# Fitting a minibinder to RecX

A binder for this site on the regulatory protein RecX of *Phycisphaera mikurensis* must cover nonpolar helical surface while accommodating the arginines and acidic residues around it. Burying the former releases water, but burying an unpaired charge is costly.

Target, possibly a single domain: MGRVIRELRPTQRDPGRVTVRVGWPAAEGRRASKGRVVATLPVERAQELRLEPDLAWTAALAEAVTRAAGHDRAFRSACNRIGSRAMSRGMLADRLRRAGHEPEAVGSALDRVGRLGLLDDAAFARALVRETLRAKPAGERLLRQKLMEKRVPRGVADAVLAEHRDDRKQRAEAGEDVDAEAIAFAVKKASTPSMQRLDPQARRRRLQGQLARRGFGFGVIDRALREALHPTGDG

Starting binder, 71 residues: GVFEELEKELEKIAEKYKDKDNIYDFVTAIDDVANGKGEENLDKLSDDELERLDRQATSQLKDYLKSVRAR

Backbone model:
């Protein structure tokens, strides 16, 4: 005669969850043990597993209960993390893995918050592009780097950057100087005291490096160097 | 009908949690109504009604998260 479920009891802090207590049943010549709590999980999950007093605590049932409790812990962690800030699915996955959740539990939590509409990598990516550009001018290579650092999938990043590129193309066709902010950034950098102390060739090399690290293409860099290093009468 | 009862339940949950930081509990409560552990309630809805309920649940979840993040 193996161990059995001795008790299912709502928790004091969270009545939507139950503790599962497992111990030895009464046998000839022995009293039933009080048992020990082996898991806490949502009432609904306990019902789906048909947990009830005196049910045999087989290895299969123990595994199923442990799995359900683990899925719930990962989901709780996911909810708390997305409540703290918006993030990509990949960021949330990394956070849950680093917190020690099992891979299956991480996957279950991600799928559930995703089905609830609480993860949207495209929306996250668009916000990240907008925020990056609001802080400083940036070329496409830097935008892609930022998206990859935040675990945005390649396909999503490609689509969002294509939208960004198409928007810039349409604005340029409408007569806007879409590179004006990059040029202004370069002019400002060229005007710093540290940059002004460099000889002309060293200044050009350093400014070129700064612009390249911001992800700009060679055409934008070339124009920015011309405008920033050959000013036309601003004194 | 059934849809209107579920819609009211979602609103009741949103009001209950509007000043609380119990994110897991709120998300679970909304999910339970909208994705349905009520055995027959969701089965009684048309596809259009299910979509409307899902949109309301998602909207309430997003509004709640914005509120919590702003604190």
């Amino acid at each position: 005669m193996g161990r059995v479920i001795r008790e299912l009891r709502p928790t004091q802090r969270d009545p939507g969850r139950v503790t599962v207590r497992v111990g030895w049943p009464a046998a000839e010549g022995r009293r039933a043990s009080k048992g020990r709590v082996v898991a806490t999980l949502p009432v609904e999950r306990a019902q789906e597993l048909r947990l009830e007093p005196d049910l045999a605590w087989t290895a299969a049932l123990a595994e199923a209960v442990t799995r359900a409790a683990g899925h719930d812990r990962a989901f709780r962690s996911a909810c708390n993390r997305i409540g703290s800030r918006a993030m990509s699915r990949g960021m949330l996955a990394d956070r849950l893995r680093r917190a020690g959740h099992e891979p299956e539990a991480v996957g279950s939590a991600l799928d559930r918050v995703g089905r609830l509409g609480l993860l949207d990598d495209a929306a996250f990516a668009r916000a990240l592009v907008r925020e990056t550009l609001r802080a400083k001018p940036a070329g496409e290579r830097l935008l892609r780097q930022k998206l990859m650092e935040k675990r945005v999938p390649r396909g999503v990043a490609d689509a969002v950057l294509a939208e960004h590129r198409d928007d810039r193309k349409q604005r340029a066709e409408a007569g806007e100087d879409v590179d004006a902010e990059a040029i202004a950034f370069a002019v400002k950098k060229a005007s710093t005291p540290s940059m002004q102390r460099l000889d002309p060739q060293a200044r050009r090399r350093r400014l070129q490096g700064q612009l390249a690290r911001r992800g700009f293409g060679f055409g934008v860099i070339d124009r920015a160097l011309r405008e920033a290093l050959h000013p036309t009468g601003d004194g | 009908g059934v849809f209107e009862e579920l819609e009211k339940e979602l609103e009741k949950i949103a009001e209950k949690y509007k000043d609380k930081d119990n994110i897991y509990d709120f998300v679970t409560a909304i999910d339970d109504v909208a994705n349905g552990k009520g055995e027959e309630n969701l089965d009684k809805l048309s596809d259009d009604e299910l979509e409307r309920l899902d949109r309301q649940a998602t909207s309430q979840l997003k509004d709640y998260l914005k509120s919590v993040r702003a604190r």

All structures and effects described here are computed, and none was measured. Each variant is built on and compared with the reference, the best design so far. Numbered residues are the binder's unless assigned to the target.

## Variant 1

Together, p.Ile23Leu and p.Leu61Glu are predicted to destabilize the complex severely. Ile23 rests against target Cys79 and Gly83, and Leu61 against target Leu116 and Leu118. The variant has no reliable placement, but a carboxylate facing leucines is the likelier liability.

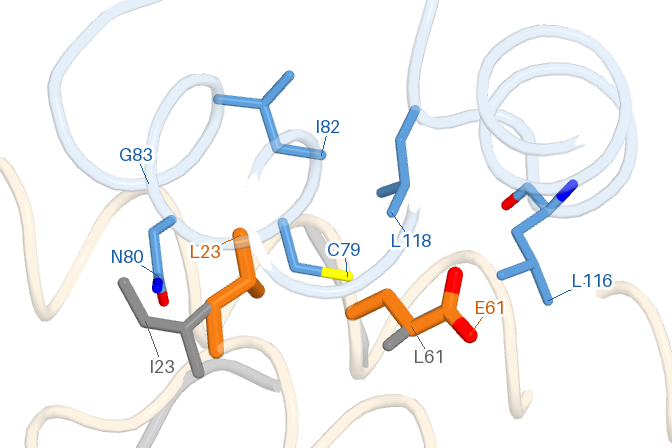
Swaps p.Ile23Leu and p.Leu61Glu overlaid on the reference pose near target Cys79 and Leu118, with old side chains gray, new ones orange and target residues blue. The close-ups each come from a single predicted structure, whose polar contacts are dashed; the description keeps to bonds found in a majority of the models.

## Variant 2

With p.Tyr24Arg, p.Asp31Lys and p.Leu61Ile, predicted binding is sharply reduced, and the pose becomes uncertain. Tyr24 hydrogen-bonds to target Asp72 and lies against target Phe75, Arg76 and Cys79, while Asp31 pairs with target Arg112. Both new positive charges could meet arginines, although no single swap can be blamed.

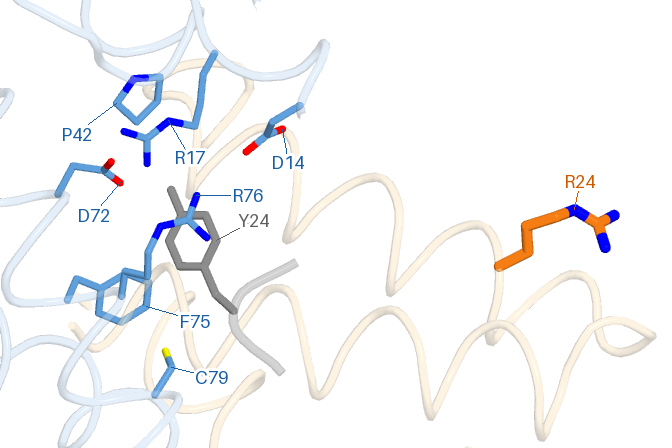
Swap p.Tyr24Arg overlaid on the reference pose near target Asp72, Phe75 and Arg76.

## Variant 3

Combining p.Asp31Phe and p.Arg69Phe is expected to hurt greatly. No trustworthy pose emerges. Phenylalanine can supply neither the salt bridge of Asp31 nor the hydrogen bond from Arg69 to the backbone of target Ile82, and either loss could matter.

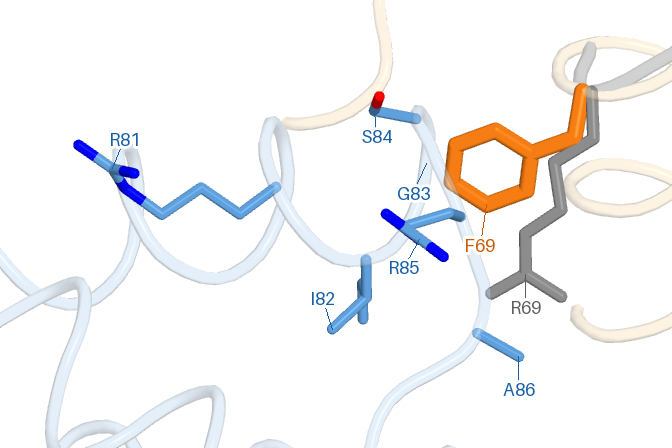
Swap p.Arg69Phe overlaid on the reference pose near target Ile82, Arg85 and Ala86.

## Variant 4

The variant carrying p.Asp31Ser, p.Thr58Ala and p.Arg69Ile is a far poorer predicted binder. Its placement is unresolved. The swaps remove the Asp31 charge and the groups with which Thr58 and Arg69 bond to the target backbone, suggesting that these polar links matter collectively.

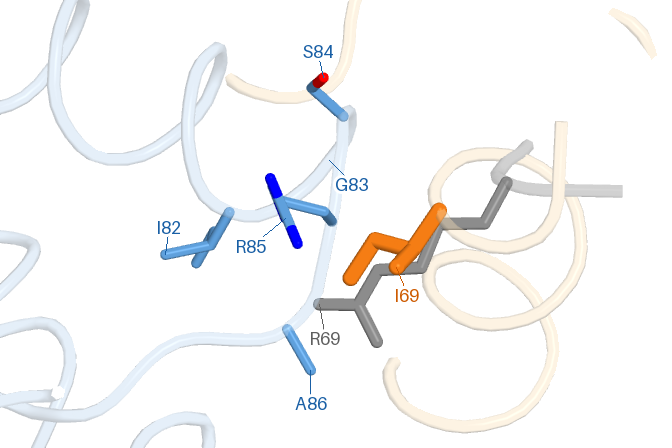
Swap p.Arg69Ile overlaid on the reference pose near target Ile82 and Arg85.

## Variant 5

Swap p.Ile23Val is predicted to stabilize the complex. Valine, one carbon smaller, keeps the contact with target Cys79 and gives up target Gly83. The shorter branch may seat more easily against this helix. This variant becomes the reference.

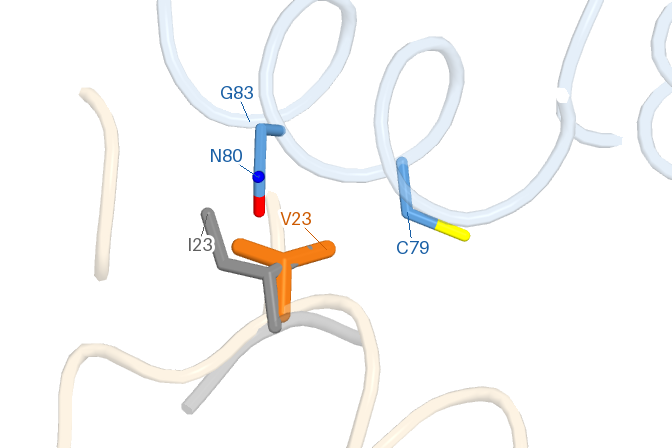
Swap p.Ile23Val beside target Cys79 and Gly83.

## Variant 6

Pairing p.Asp21Asn with p.Thr58Arg is predicted to be advantageous. In the reference, Thr58 only grazes target Leu116 and Gly117, whereas Arg58 lies along target Leu116 and hydrogen-bonds to the backbone of target Arg115. Thr28 also gains contact with target Phe75. Loop position 21 has no lasting contact, so arginine's reach is the likelier, though unisolated, cause. Both swaps are retained.

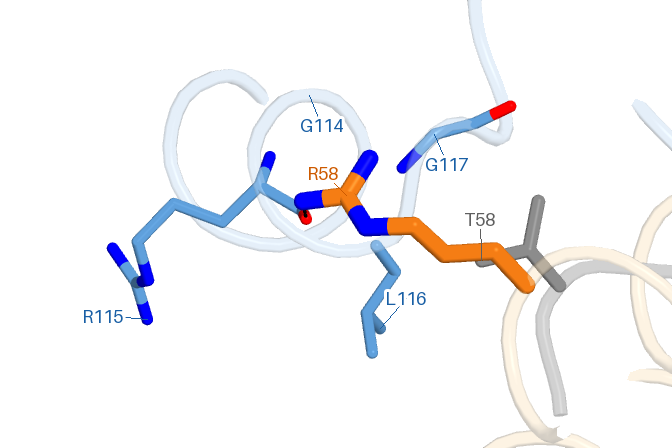
Swap p.Thr58Arg beside target Arg115 and Leu116.

## Variant 7

Under p.Asp19Gly and p.Val23Ile, predicted binding is reduced. Ile23 regains target Gly83, but Val27 and Thr28 lose target Phe75, hinting at a shifted helix. Position 19 stays clear of the target, though glycine could loosen its loop.

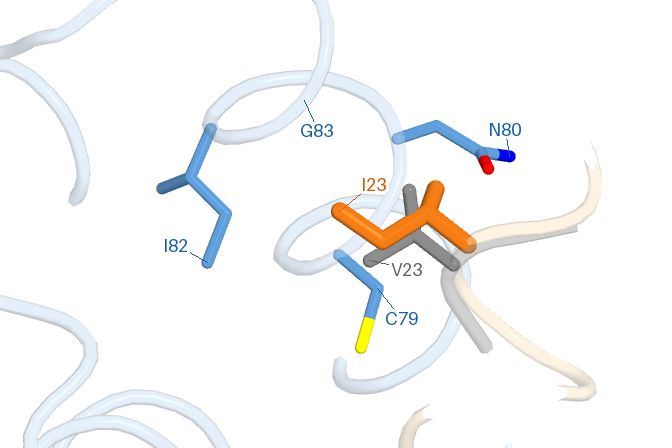
Swap p.Val23Ile beside target Cys79 and Gly83.

## Variant 8

Swaps p.Asp31Glu and p.Leu65Glu are predicted to be highly damaging. Glu31 preserves the salt bridge to target Arg112. Glu65, like the leucine it replaces, meets target Ile82 and Leu118, but probably pays heavily to bury its charge there. Leu61 loses target Leu118, and Thr28 loses target Phe75.

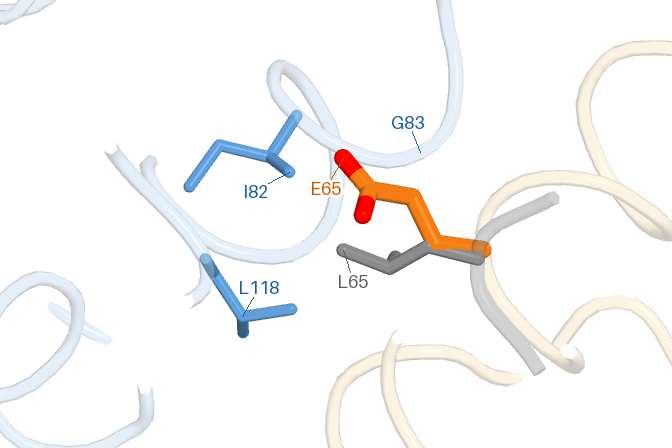
Swap p.Leu65Glu beside target Ile82 and Leu118.

## Variant 9

Introducing p.Lys20Ser and p.Leu61Asn is expected to hurt badly. The binder cannot be placed with confidence. Lys20 has no persistent target contact, so suspicion falls on the polar amide replacing Leu61 opposite target Leu116 and Leu118.

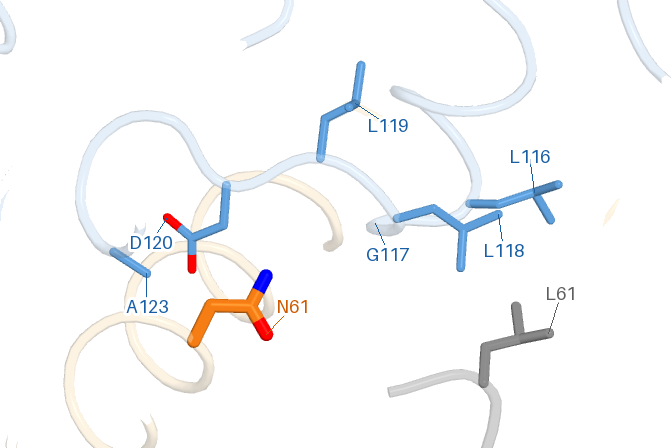
Swap p.Leu61Asn overlaid on the reference pose near target Leu116 and Leu118.

## Variant 10

On its own, p.Tyr24Gln yields a much poorer predicted binder. Glutamine still reaches target Arg76 and Cys79, but loses target Phe75 and the hydrogen bond to target Asp72. Thr28 also leaves target Phe75. Tyrosine apparently suits this spot by combining a broad ring with a hydroxyl.

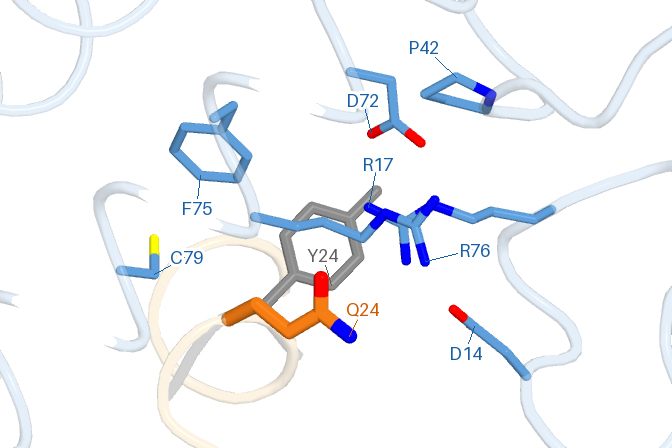
Swap p.Tyr24Gln beside target Asp72, Phe75, Arg76 and Cys79.

## Variant 11

Swap p.Leu65Thr is predicted to destabilize the complex. The shorter, more polar threonine only brushes target Ile82 and Leu118, and Leu61 loses target Leu118. New contacts, from Lys37 to target Glu44 and Arg69 to target Ile82, apparently do not compensate.

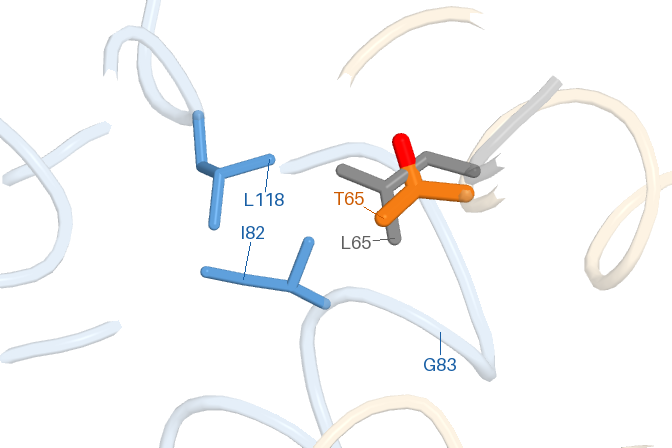
Swap p.Leu65Thr beside target Ile82 and Leu118.

## Variant 12

With p.Val27Ala, p.Asn35Tyr and p.Ser67Ala, predicted binding is improved. Ala27 only skims target Phe75, Cys79 and Leu118, which valine contacted firmly. Tyr35 reaches target Leu116, where asparagine had no steady partner, and Asp31 gains a salt bridge to target Arg115. Arg58 loses target Leu116, Thr28 loses target Phe75, and position 67 stays off the interface. Credit cannot be divided, and all the swaps enter the reference.

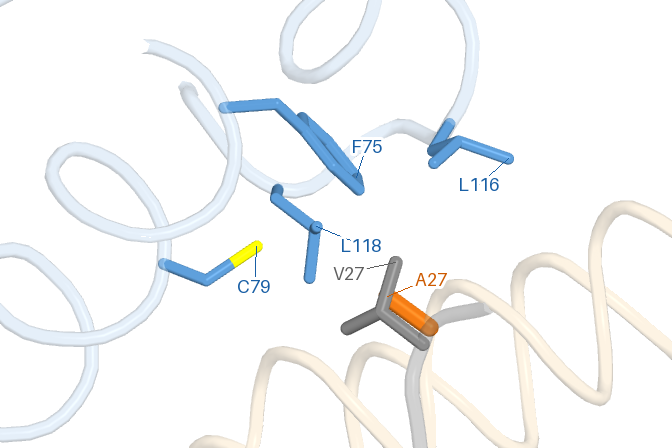
Swap p.Val27Ala beside target Phe75, Cys79, Leu116 and Leu118.

## Variant 13

The combination of p.Val23Ile and p.Leu65Val is predicted to be tolerated, with essentially no change. Ile23 now touches only target Cys79, as valine does, so its extra carbon need not always be costly. Val65 loses target Leu118 but keeps target Ile82 and, unlike threonine, is wholly nonpolar. The reference stands.

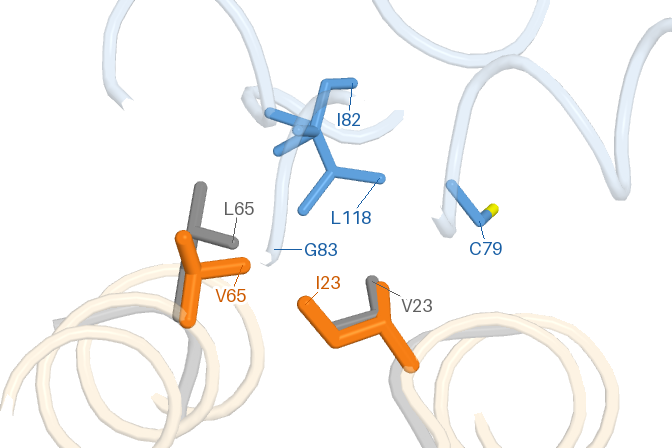
Swaps p.Leu65Val and p.Val23Ile beside target Cys79, Ile82 and Leu118.

## Variant 14

Swap p.Ala27Leu is expected to hurt. Leucine presses against target Phe75, Cys79, Leu116 and Leu118, all of which alanine merely approaches. Yet Asp31 loses its bridge to target Arg115, and Leu61 loses target Leu118. Added bulk may prop the surfaces apart at its neighbors' expense.

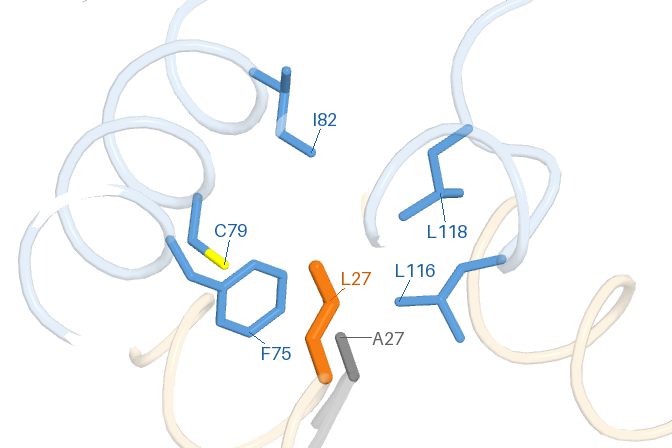
Swap p.Ala27Leu beside target Phe75, Cys79, Leu116 and Leu118.

## Variant 15

After p.Asp54Ser and p.Gln60Met, predicted binding is about the same. Neither position engages the target steadily before or after, which plausibly explains the indifference. Neither swap is kept.

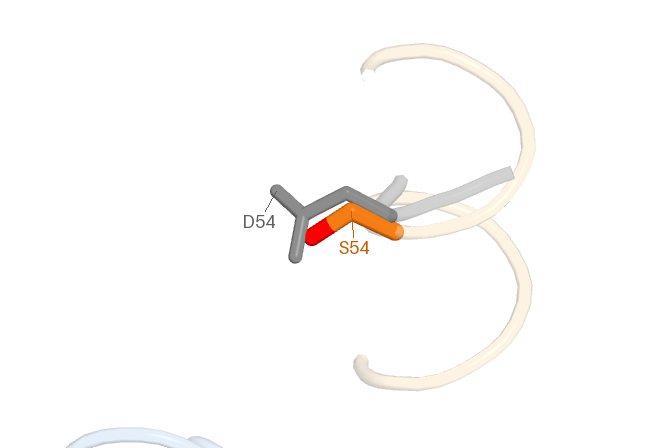
Swap p.Asp54Ser, with no target residue close enough to draw.

## Variant 16

Together, p.Arg58Thr and p.Leu65Glu are predicted to be severely damaging. No dependable pose remains. The arginine that bonds to the backbone of target Arg115 is gone, but earlier references accommodate Thr58, so the charge facing target Ile82 and Leu118 is the stronger suspect.

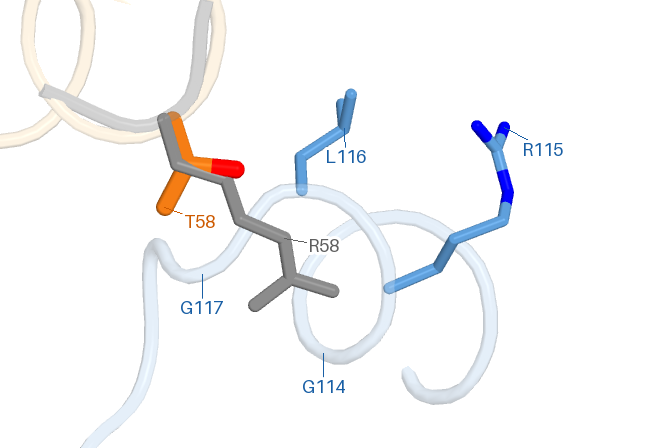
Swap p.Arg58Thr overlaid on the reference pose near target Arg115 and Leu116.

## Variant 17

Swap p.Leu65His is predicted to destabilize the complex greatly. The pose is too uncertain to show new contacts, but a rigid, polar ring is probably a poor match for target Ile82 and Leu118.

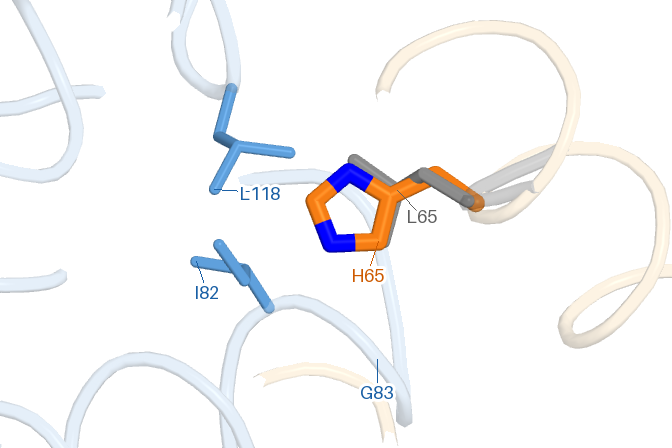
Swap p.Leu65His overlaid on the reference pose near target Ile82 and Leu118.

## The resulting design

Variant 12 is the best overall, a far better predicted binder than the start, with a confidently modelled interface. It carries p.Asp21Asn, p.Ile23Val, p.Val27Ala, p.Asn35Tyr, p.Thr58Arg and p.Ser67Ala.

Final binder: GVFEELEKELEKIAEKYKDKNNVYDFATAIDDVAYGKGEENLDKLSDDELERLDRQARSQLKDYLKAVRAR

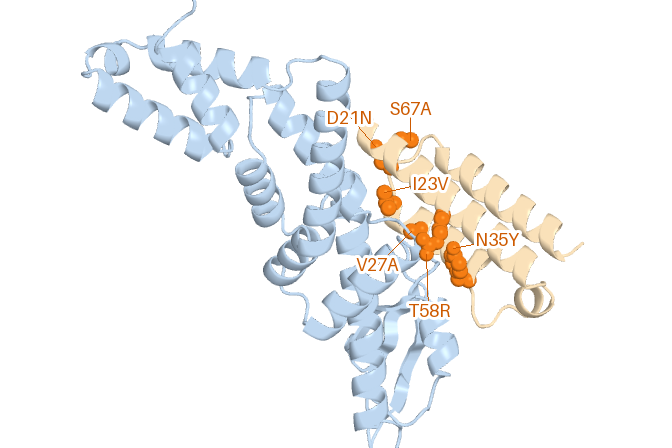
The final complex, with the target pale blue, the binder pale orange and side chains differing from the start as orange spheres.

## What this target wants

The predictions favor an interface carried by the binder's second and fourth helices. On the second, Tyr24 offers a ring to target Phe75 and a hydrogen bond to target Asp72. Compact nonpolar residues suit positions 23 and 27, near target Cys79. An acid at 31 pairs with target Arg112 and Arg115, and Tyr35 covers target Leu116, although neither is tested alone.

On the fourth helix, the predictions favor leucines at 61 and 65 against target Leu116, Leu118 and Ile82, with valine at 65 tolerated alongside Ile23. Arginines at 58 and 69 reach the target backbone, but their support comes only from combined swaps.

The changes to avoid, according to the predictions, are polar or charged side chains at 61 and 65, loss of the ring at 24, and leucine's bulk at 27, where extra contact appears to cost more than it gains.